# Changing a minibinder against an ANTAR domain protein, one residue at a time

The target was an ANTAR domain-containing protein from Gordonia alkaliphila.

Target sequence: MRGEHVTNPPSGLAAAPGTCSSAEPAEPADAMDADEVARRRATIERVKGALMFAYRLTPQQAFDLLVWRSQESNVKLYALAAAIEARISDVDLPSEARSSFDRIVHGAHEDVQRR

Starting binder sequence: SEEEEELIREFERVYREVNSRPDVSPELRRQIEEIRKEIEELKRLGEEEREEKESLFARLRILLEYFKRKYRKAVQ

All structures and all gains or losses in binding were computed predictions, and none was checked by experiment.

## 1. Ala58Leu

In the prediction, Ala58Leu seemed to hurt binding, so the starting design remained the incumbent, the best design so far. Ala58, on the binder's third helix, had only grazed target Tyr55. With leucine there, the binder could not be placed on the target with confidence. A larger hydrophobic side chain can fill a gap beside an aromatic ring, but this spot may have lacked the room.

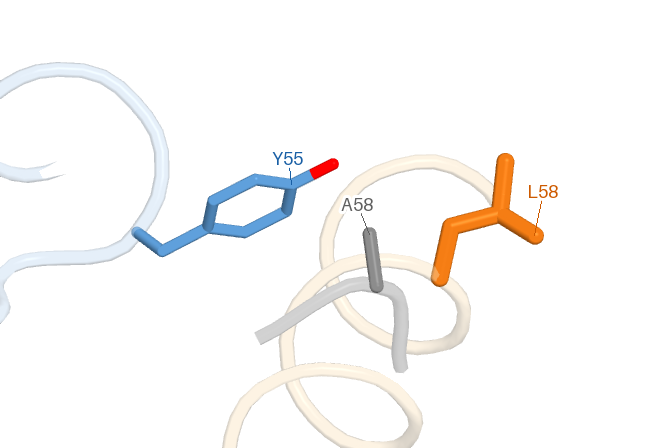
Ala58Leu is laid onto the earlier design's pose beside target Tyr55, with the old side chain in gray, the new one in orange and the target residue in blue. Here and below, any dashes link polar atoms that lie close in one sampled model; the description keeps to bonds found in a majority of the models.

## 2. Arg59Gln

The takeaway for Arg59Gln was that predicted binding deteriorated. Arg59, on the binder's third helix, had rested against target Tyr55 and Arg56, despite sharing the latter's positive charge. Glutamine removed that repulsion, yet the mutant had no reliable pose and was dropped. The packing supplied by the long arginine side chain probably outweighed the cost of its charge.

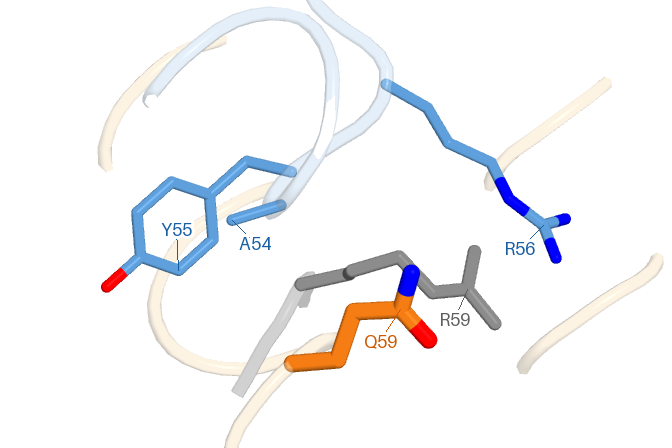
Arg59Gln is overlaid on the earlier design's pose, with target Ala54, Tyr55 and Arg56.

## 3. Glu5Arg

The model estimated that Glu5Arg left binding about the same, and the change was not kept. Position 5 lay on the binder's first helix, where neither side chain made lasting contact with the target. Even a charge reversal can matter little when it has no partner across the interface.

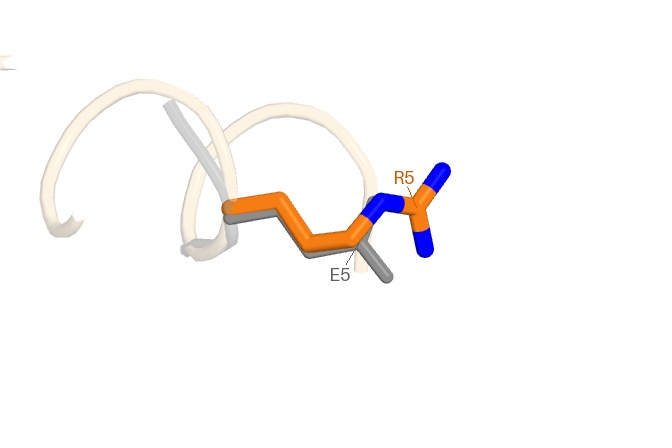
Glu5Arg is shown with no target residue close enough to be drawn.

## 4. Arg69Lys

With Arg69Lys, the predicted interaction was essentially undisturbed, and the incumbent stayed. The binder's Arg69, on the third helix, had packed against target Trp68 and Glu72 and formed a salt bridge with that glutamate. Lysine gave up the packing on Glu72 but kept the salt bridge and the tryptophan contact. In this pose, either long, positive side chain apparently sufficed.

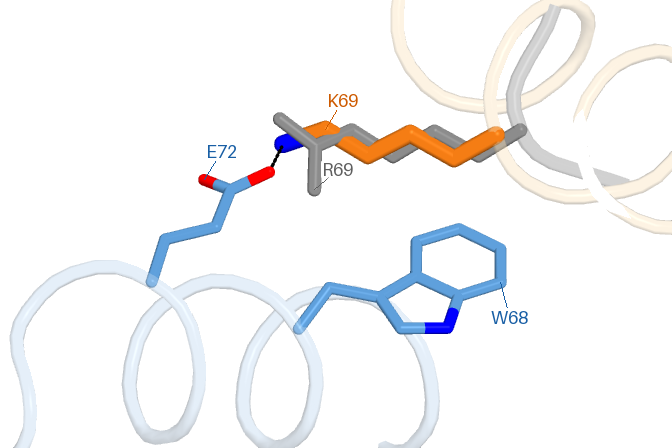
The binder's Arg69Lys change is shown with target Trp68 and Glu72.

## 5. Glu10Asp

Following Glu10Asp, the binder was expected to hold the target more tightly, and this mutant became the incumbent. The change shortened a side chain on the binder's first helix by one methylene group while preserving its negative charge. Neither residue touched the target consistently, so the contacts did not explain the gain.

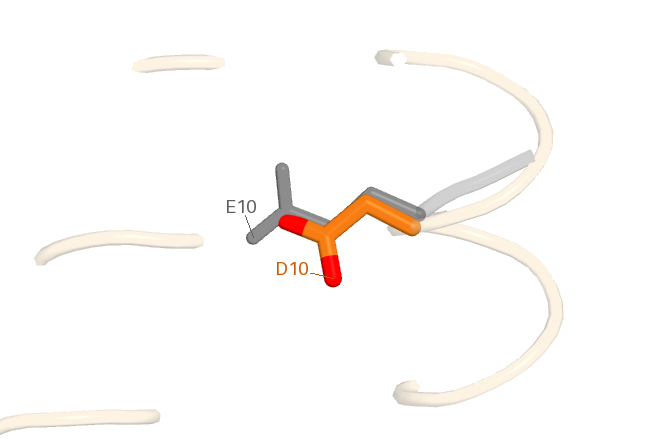
Glu10Asp is shown without target residues, as none lay near enough.

## 6. Leu42Phe

Leu42Phe rendered the binder less potent in the prediction and was discarded. On the binder's second helix, neither leucine nor phenylalanine engaged the target steadily. The bulkier ring might have disturbed the packing of the binder's own helices, although the contacts offered no evidence of a cause.

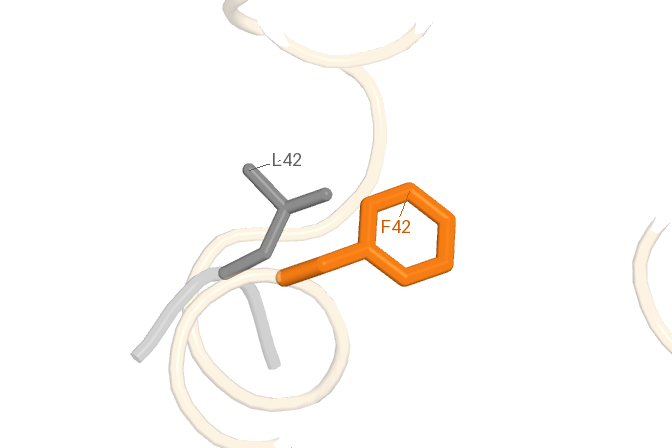
Leu42Phe appears with no target residue in drawing range.

## 7. Glu49Ser

Glu49Ser seemed to help modelled binding and joined Glu10Asp in the incumbent. Position 49 sat in a binder loop and had no persistent target contact before or after. Elsewhere, however, binder Lys70 gained a salt bridge with target Asp64. A small, uncharged residue in the loop may have let the following helix settle differently, which would make the benefit indirect.

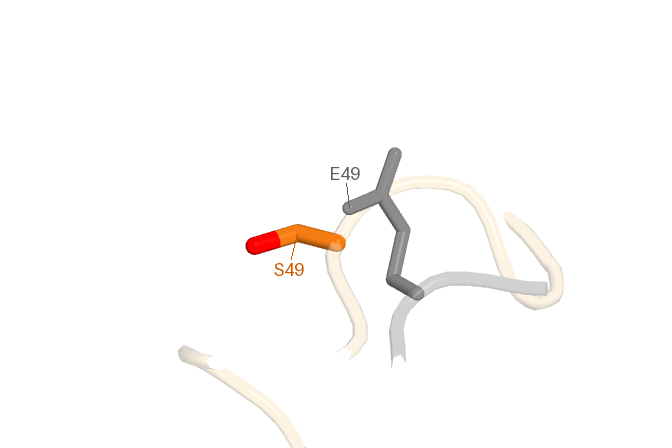
Glu49Ser is shown in close-up, with no target residue near enough to include.

## 8. Tyr71Phe

For Tyr71Phe, the computed verdict was that binding deteriorated, so tyrosine stayed. This residue on the binder's third helix made no steady target contact with or without its hydroxyl group. Even so, target Asp64 lost its hydrogen bond to binder Tyr66 and its salt bridge to binder Lys70. The hydroxyl may have helped to position this part of the helix from outside the interface.

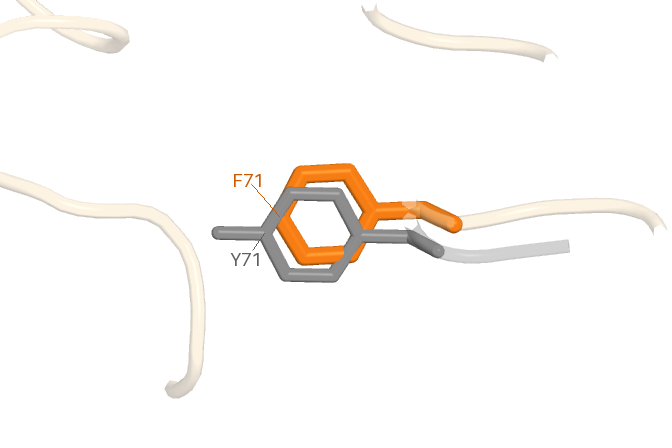
Tyr71Phe is pictured with no target residue close enough to appear.

## 9. Glu51Met

By the model's estimate, Glu51Met diminished binding, and the incumbent stood. Glu51, early in the binder's third helix, had lain against target Pro94, and methionine did the same. A hydrophobic side chain might seem a natural partner for a proline ring, but it brought no new contact. The loss perhaps reflected some role of the glutamate's charge that the contacts did not reveal.

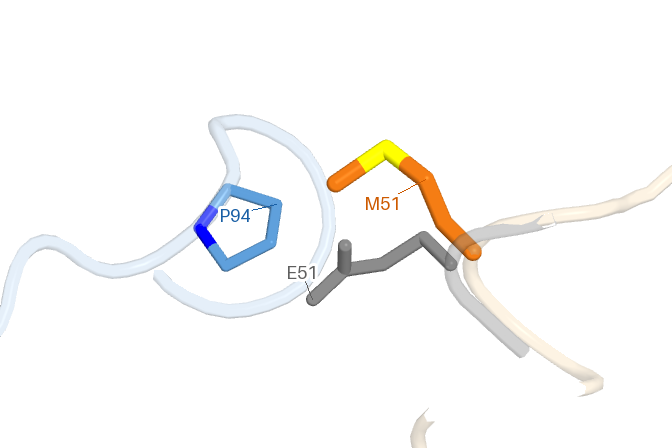
Glu51Met is shown next to target Pro94.

## 10. Glu51Phe

Owing to Glu51Phe, the predicted interaction was severely undermined, and the mutant was set aside. Phenylalanine kept the contact with target Pro94 and also reached target Ala97, while the binder shifted its pose. Binder Ala58 now packed against target Tyr55, and binder Arg59 hydrogen-bonded to the backbone of target Tyr55 and Arg56.

In exchange, the binder's second helix lost contacts: Glu27 left target Thr58, and Gln31 gave up its hydrogen bonds to target Gln61 and the backbone of target Arg56. The ring may have fitted poorly despite its longer reach, though the contacts alone did not account for so large a loss.

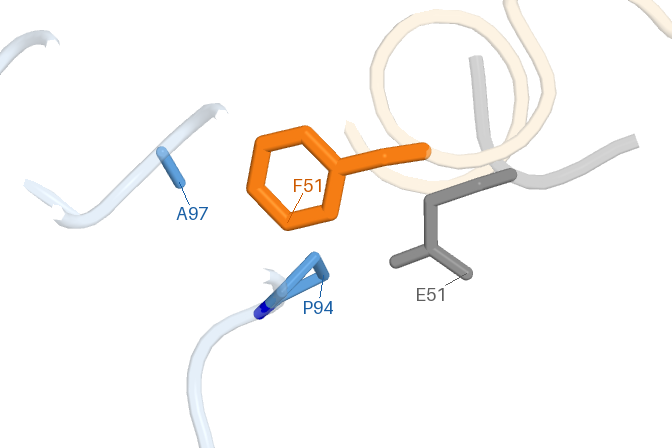
Glu51Phe is shown with target Pro94 and Ala97.

## 11. Tyr66Ser

After Tyr66Ser, the binder was predicted to bind far less tightly than the incumbent, and the change was rejected. Tyr66, on the binder's third helix, had packed against target Gln61, Asp64 and Trp68 and hydrogen-bonded to Asp64. Serine merely brushed target Asp64 and Leu65.

The pose shifted, and the contacts of binder Glu27 and Gln31 disappeared. Binder Arg59 gained hydrogen bonds to the backbone of target Tyr55 and Arg56, and binder Ile62 met target Leu65. These gains apparently could not compensate for a side chain too small to cover the surface that tyrosine had occupied.

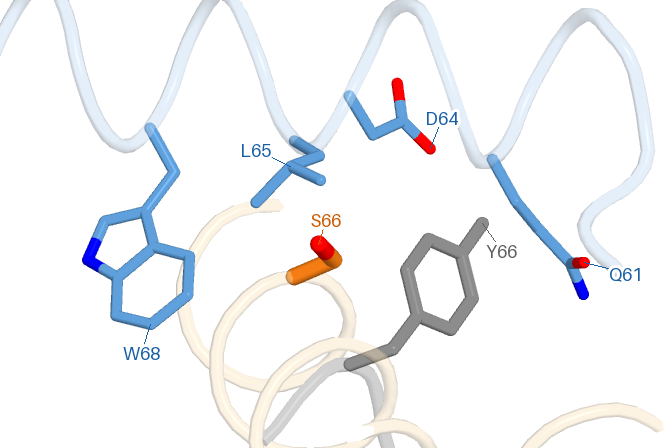
Tyr66Ser is shown among target Gln61, Asp64, Leu65 and Trp68.

## 12. Glu51Asp

Glu51Asp made the binder much less potent in the model and was not carried forward. Aspartate kept the charge but no longer held contact with target Pro94. The pose moved, again at the expense of the binder's Glu27 and Gln31 contacts. Binder Arg59 bonded to the backbone of target Arg56, while binder Ile62 and Glu65 settled against target Leu65 and Trp68, respectively.

Since methionine, phenylalanine and aspartate all fell short, position 51 plausibly needed glutamate's combination of length and negative charge.

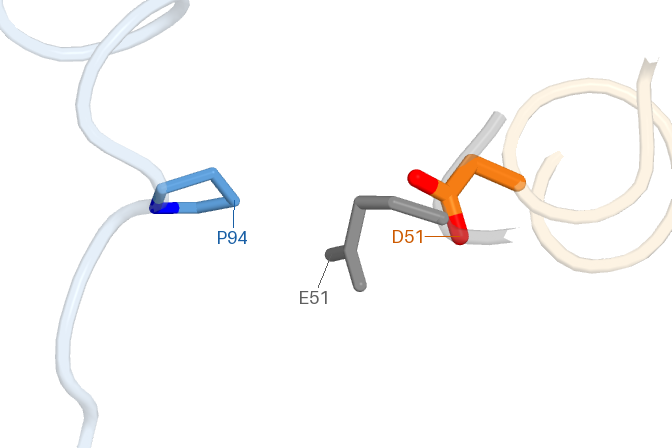
Glu51Asp is pictured with target Pro94.

## 13. Glu65His

Glu65His appeared to hurt predicted binding badly, leaving the incumbent in place. Glu65, on the binder's third helix, had formed a salt bridge with the target's Arg69. With histidine, no trustworthy arrangement of the complex emerged. Histidine is mostly neutral and has a rigid ring, so the loss of a flexible, negative partner for that arginine was a possible cause.

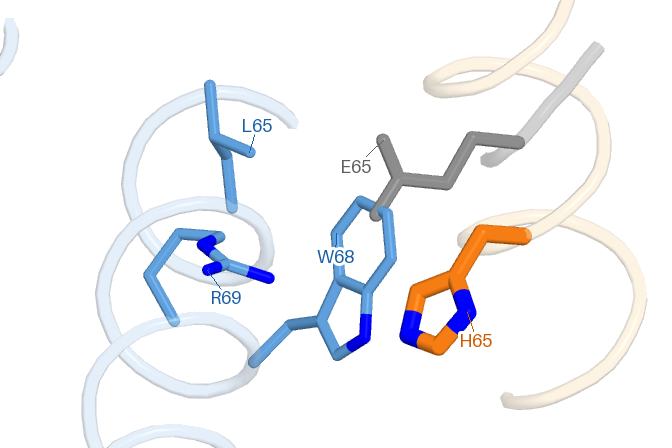
Glu65His is shown with the target's Leu65, Trp68 and Arg69.

## 14. Tyr66Leu

The upshot of Tyr66Leu was that predicted binding improved, and this mutant became the incumbent. Leucine could not hydrogen-bond to target Asp64, but it preserved the packing against target Gln61, Asp64 and Trp68. Set beside the serine result, this suggested that binder position 66 needed hydrophobic bulk more than a hydroxyl or an aromatic ring.

The pose shifted as well. Binder Ala58 came to rest on target Tyr55, binder Arg59 hydrogen-bonded to the backbone of target Tyr55 and Arg56, and binder Glu27 and Gln31 lost their contacts. The same exchange had accompanied Glu51Phe, so it could not by itself have decided the outcome.

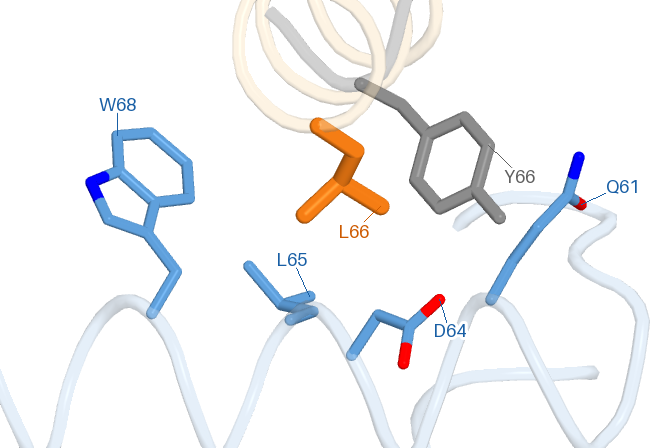
Tyr66Leu is shown among target Gln61, Asp64, Leu65 and Trp68.

## 15. Arg69Lys

Due to Arg69Lys, now made on the incumbent carrying Leu66, the modelled interaction was greatly weakened, and arginine was retained. In the shifted pose, the binder's Arg69 had lain against target Trp68 and hydrogen-bonded to target Gln71. Lysine kept the hydrogen bond but lost the tryptophan.

Arginine's flat guanidinium group suits an aromatic face, and losing that packing probably mattered. The same change had been neutral in mutant 4, where lysine still reached Trp68, so a result from one pose did not transfer to another.

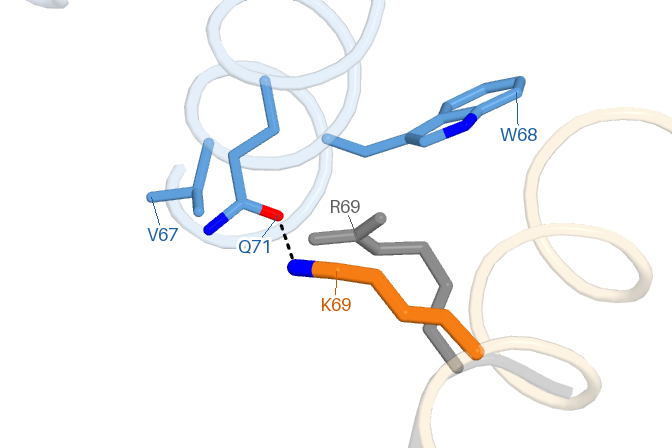
The binder's Arg69Lys change is shown with target Val67, Trp68 and Gln71.

## 16. Leu63Asn

Following Leu63Asn, the binder was expected to grip the target far more weakly, and the incumbent was unchanged. Leu63, on the binder's third helix, had packed against target Gln61, whereas asparagine only skimmed target Leu57 and Gln61. Although glutamine is polar, its methylene groups offer a surface for nonpolar packing, which leucine probably used better. Asparagine is also less favorable in a helix.

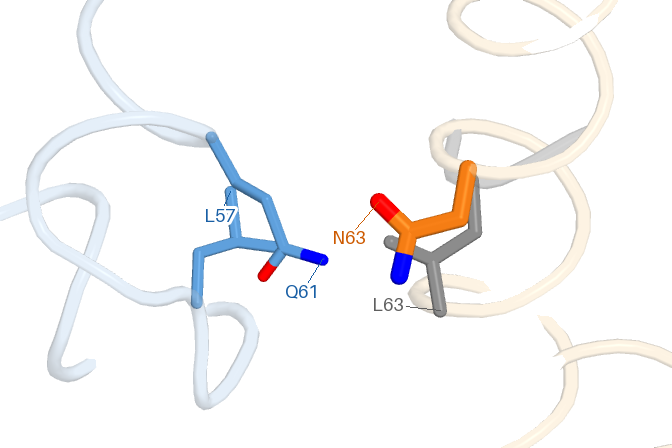
Leu63Asn is shown beside target Leu57 and Gln61.

## 17. Arg69Ile

Arg69Ile left the binder less potent by the model's reckoning and was not adopted. Isoleucine at binder position 69 maintained the packing on target Trp68 but could not hydrogen-bond to target Gln71. Lysine had done the reverse on the same incumbent and suffered a larger predicted loss. The comparison suggested that the tryptophan contact mattered more, and that arginine was favored because it also supplied the hydrogen bond.

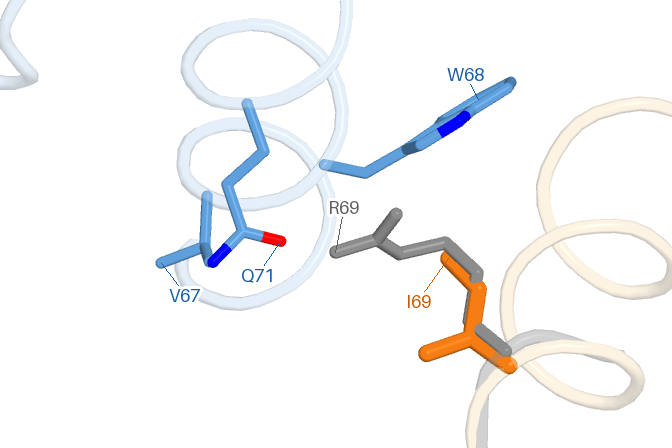
The binder's Arg69Ile change is shown with target Val67, Trp68 and Gln71.

## The resulting design

The best design overall was mutant 14, which carried Glu10Asp, Glu49Ser and Tyr66Leu. It was predicted to bind far better than the starting design, and its interface was modelled with confidence.

Final binder sequence: SEEEEELIRDFERVYREVNSRPDVSPELRRQIEEIRKEIEELKRLGEESREEKESLFARLRILLELFKRKYRKAVQ

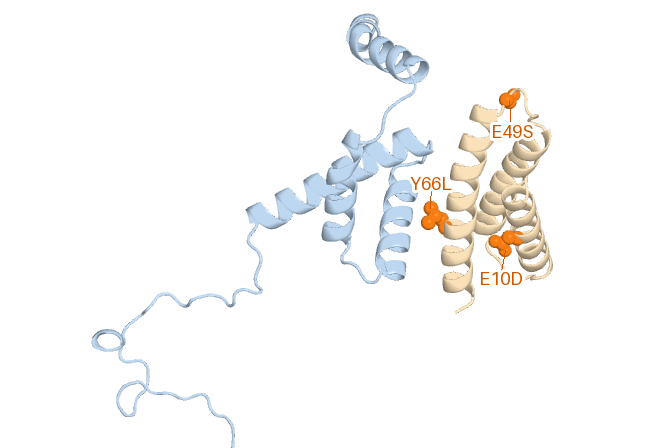
The whole final complex is shown with the target in pale blue, the binder in pale orange and the side chains that differ from the start as orange spheres.

## What the predictions favored

The predictions favored a binder whose third helix lay along the target from Tyr55 to Gln71. Near target Tyr55, they preferred a small alanine at binder position 58 and a long arginine at 59, which packed against target Arg56 and hydrogen-bonded to the neighboring backbone. In the middle, they favored hydrophobic bulk: binder Leu63 against target Gln61, and binder Leu66 against target Gln61, Asp64 and Trp68. Binder Ile62, which was never varied, bridged target Tyr55 and Leu65. Around target Trp68, the preferred binder residues were glutamate at 65 and arginine at 69, the latter also bonding to target Gln71.

Outside this patch, the predictions favored Asp10, Ser49 and Glu51 in the binder, along with keeping Leu42 and Tyr71, for reasons the contacts explained only partly or not at all. Within it, the binder changes they argued against were a bulky leucine at 58, glutamine at 59 as a cure for charge repulsion, small polar residues at 63 or 66, histidine at 65, and replacements at 69 that gave up either the tryptophan packing or the hydrogen bond.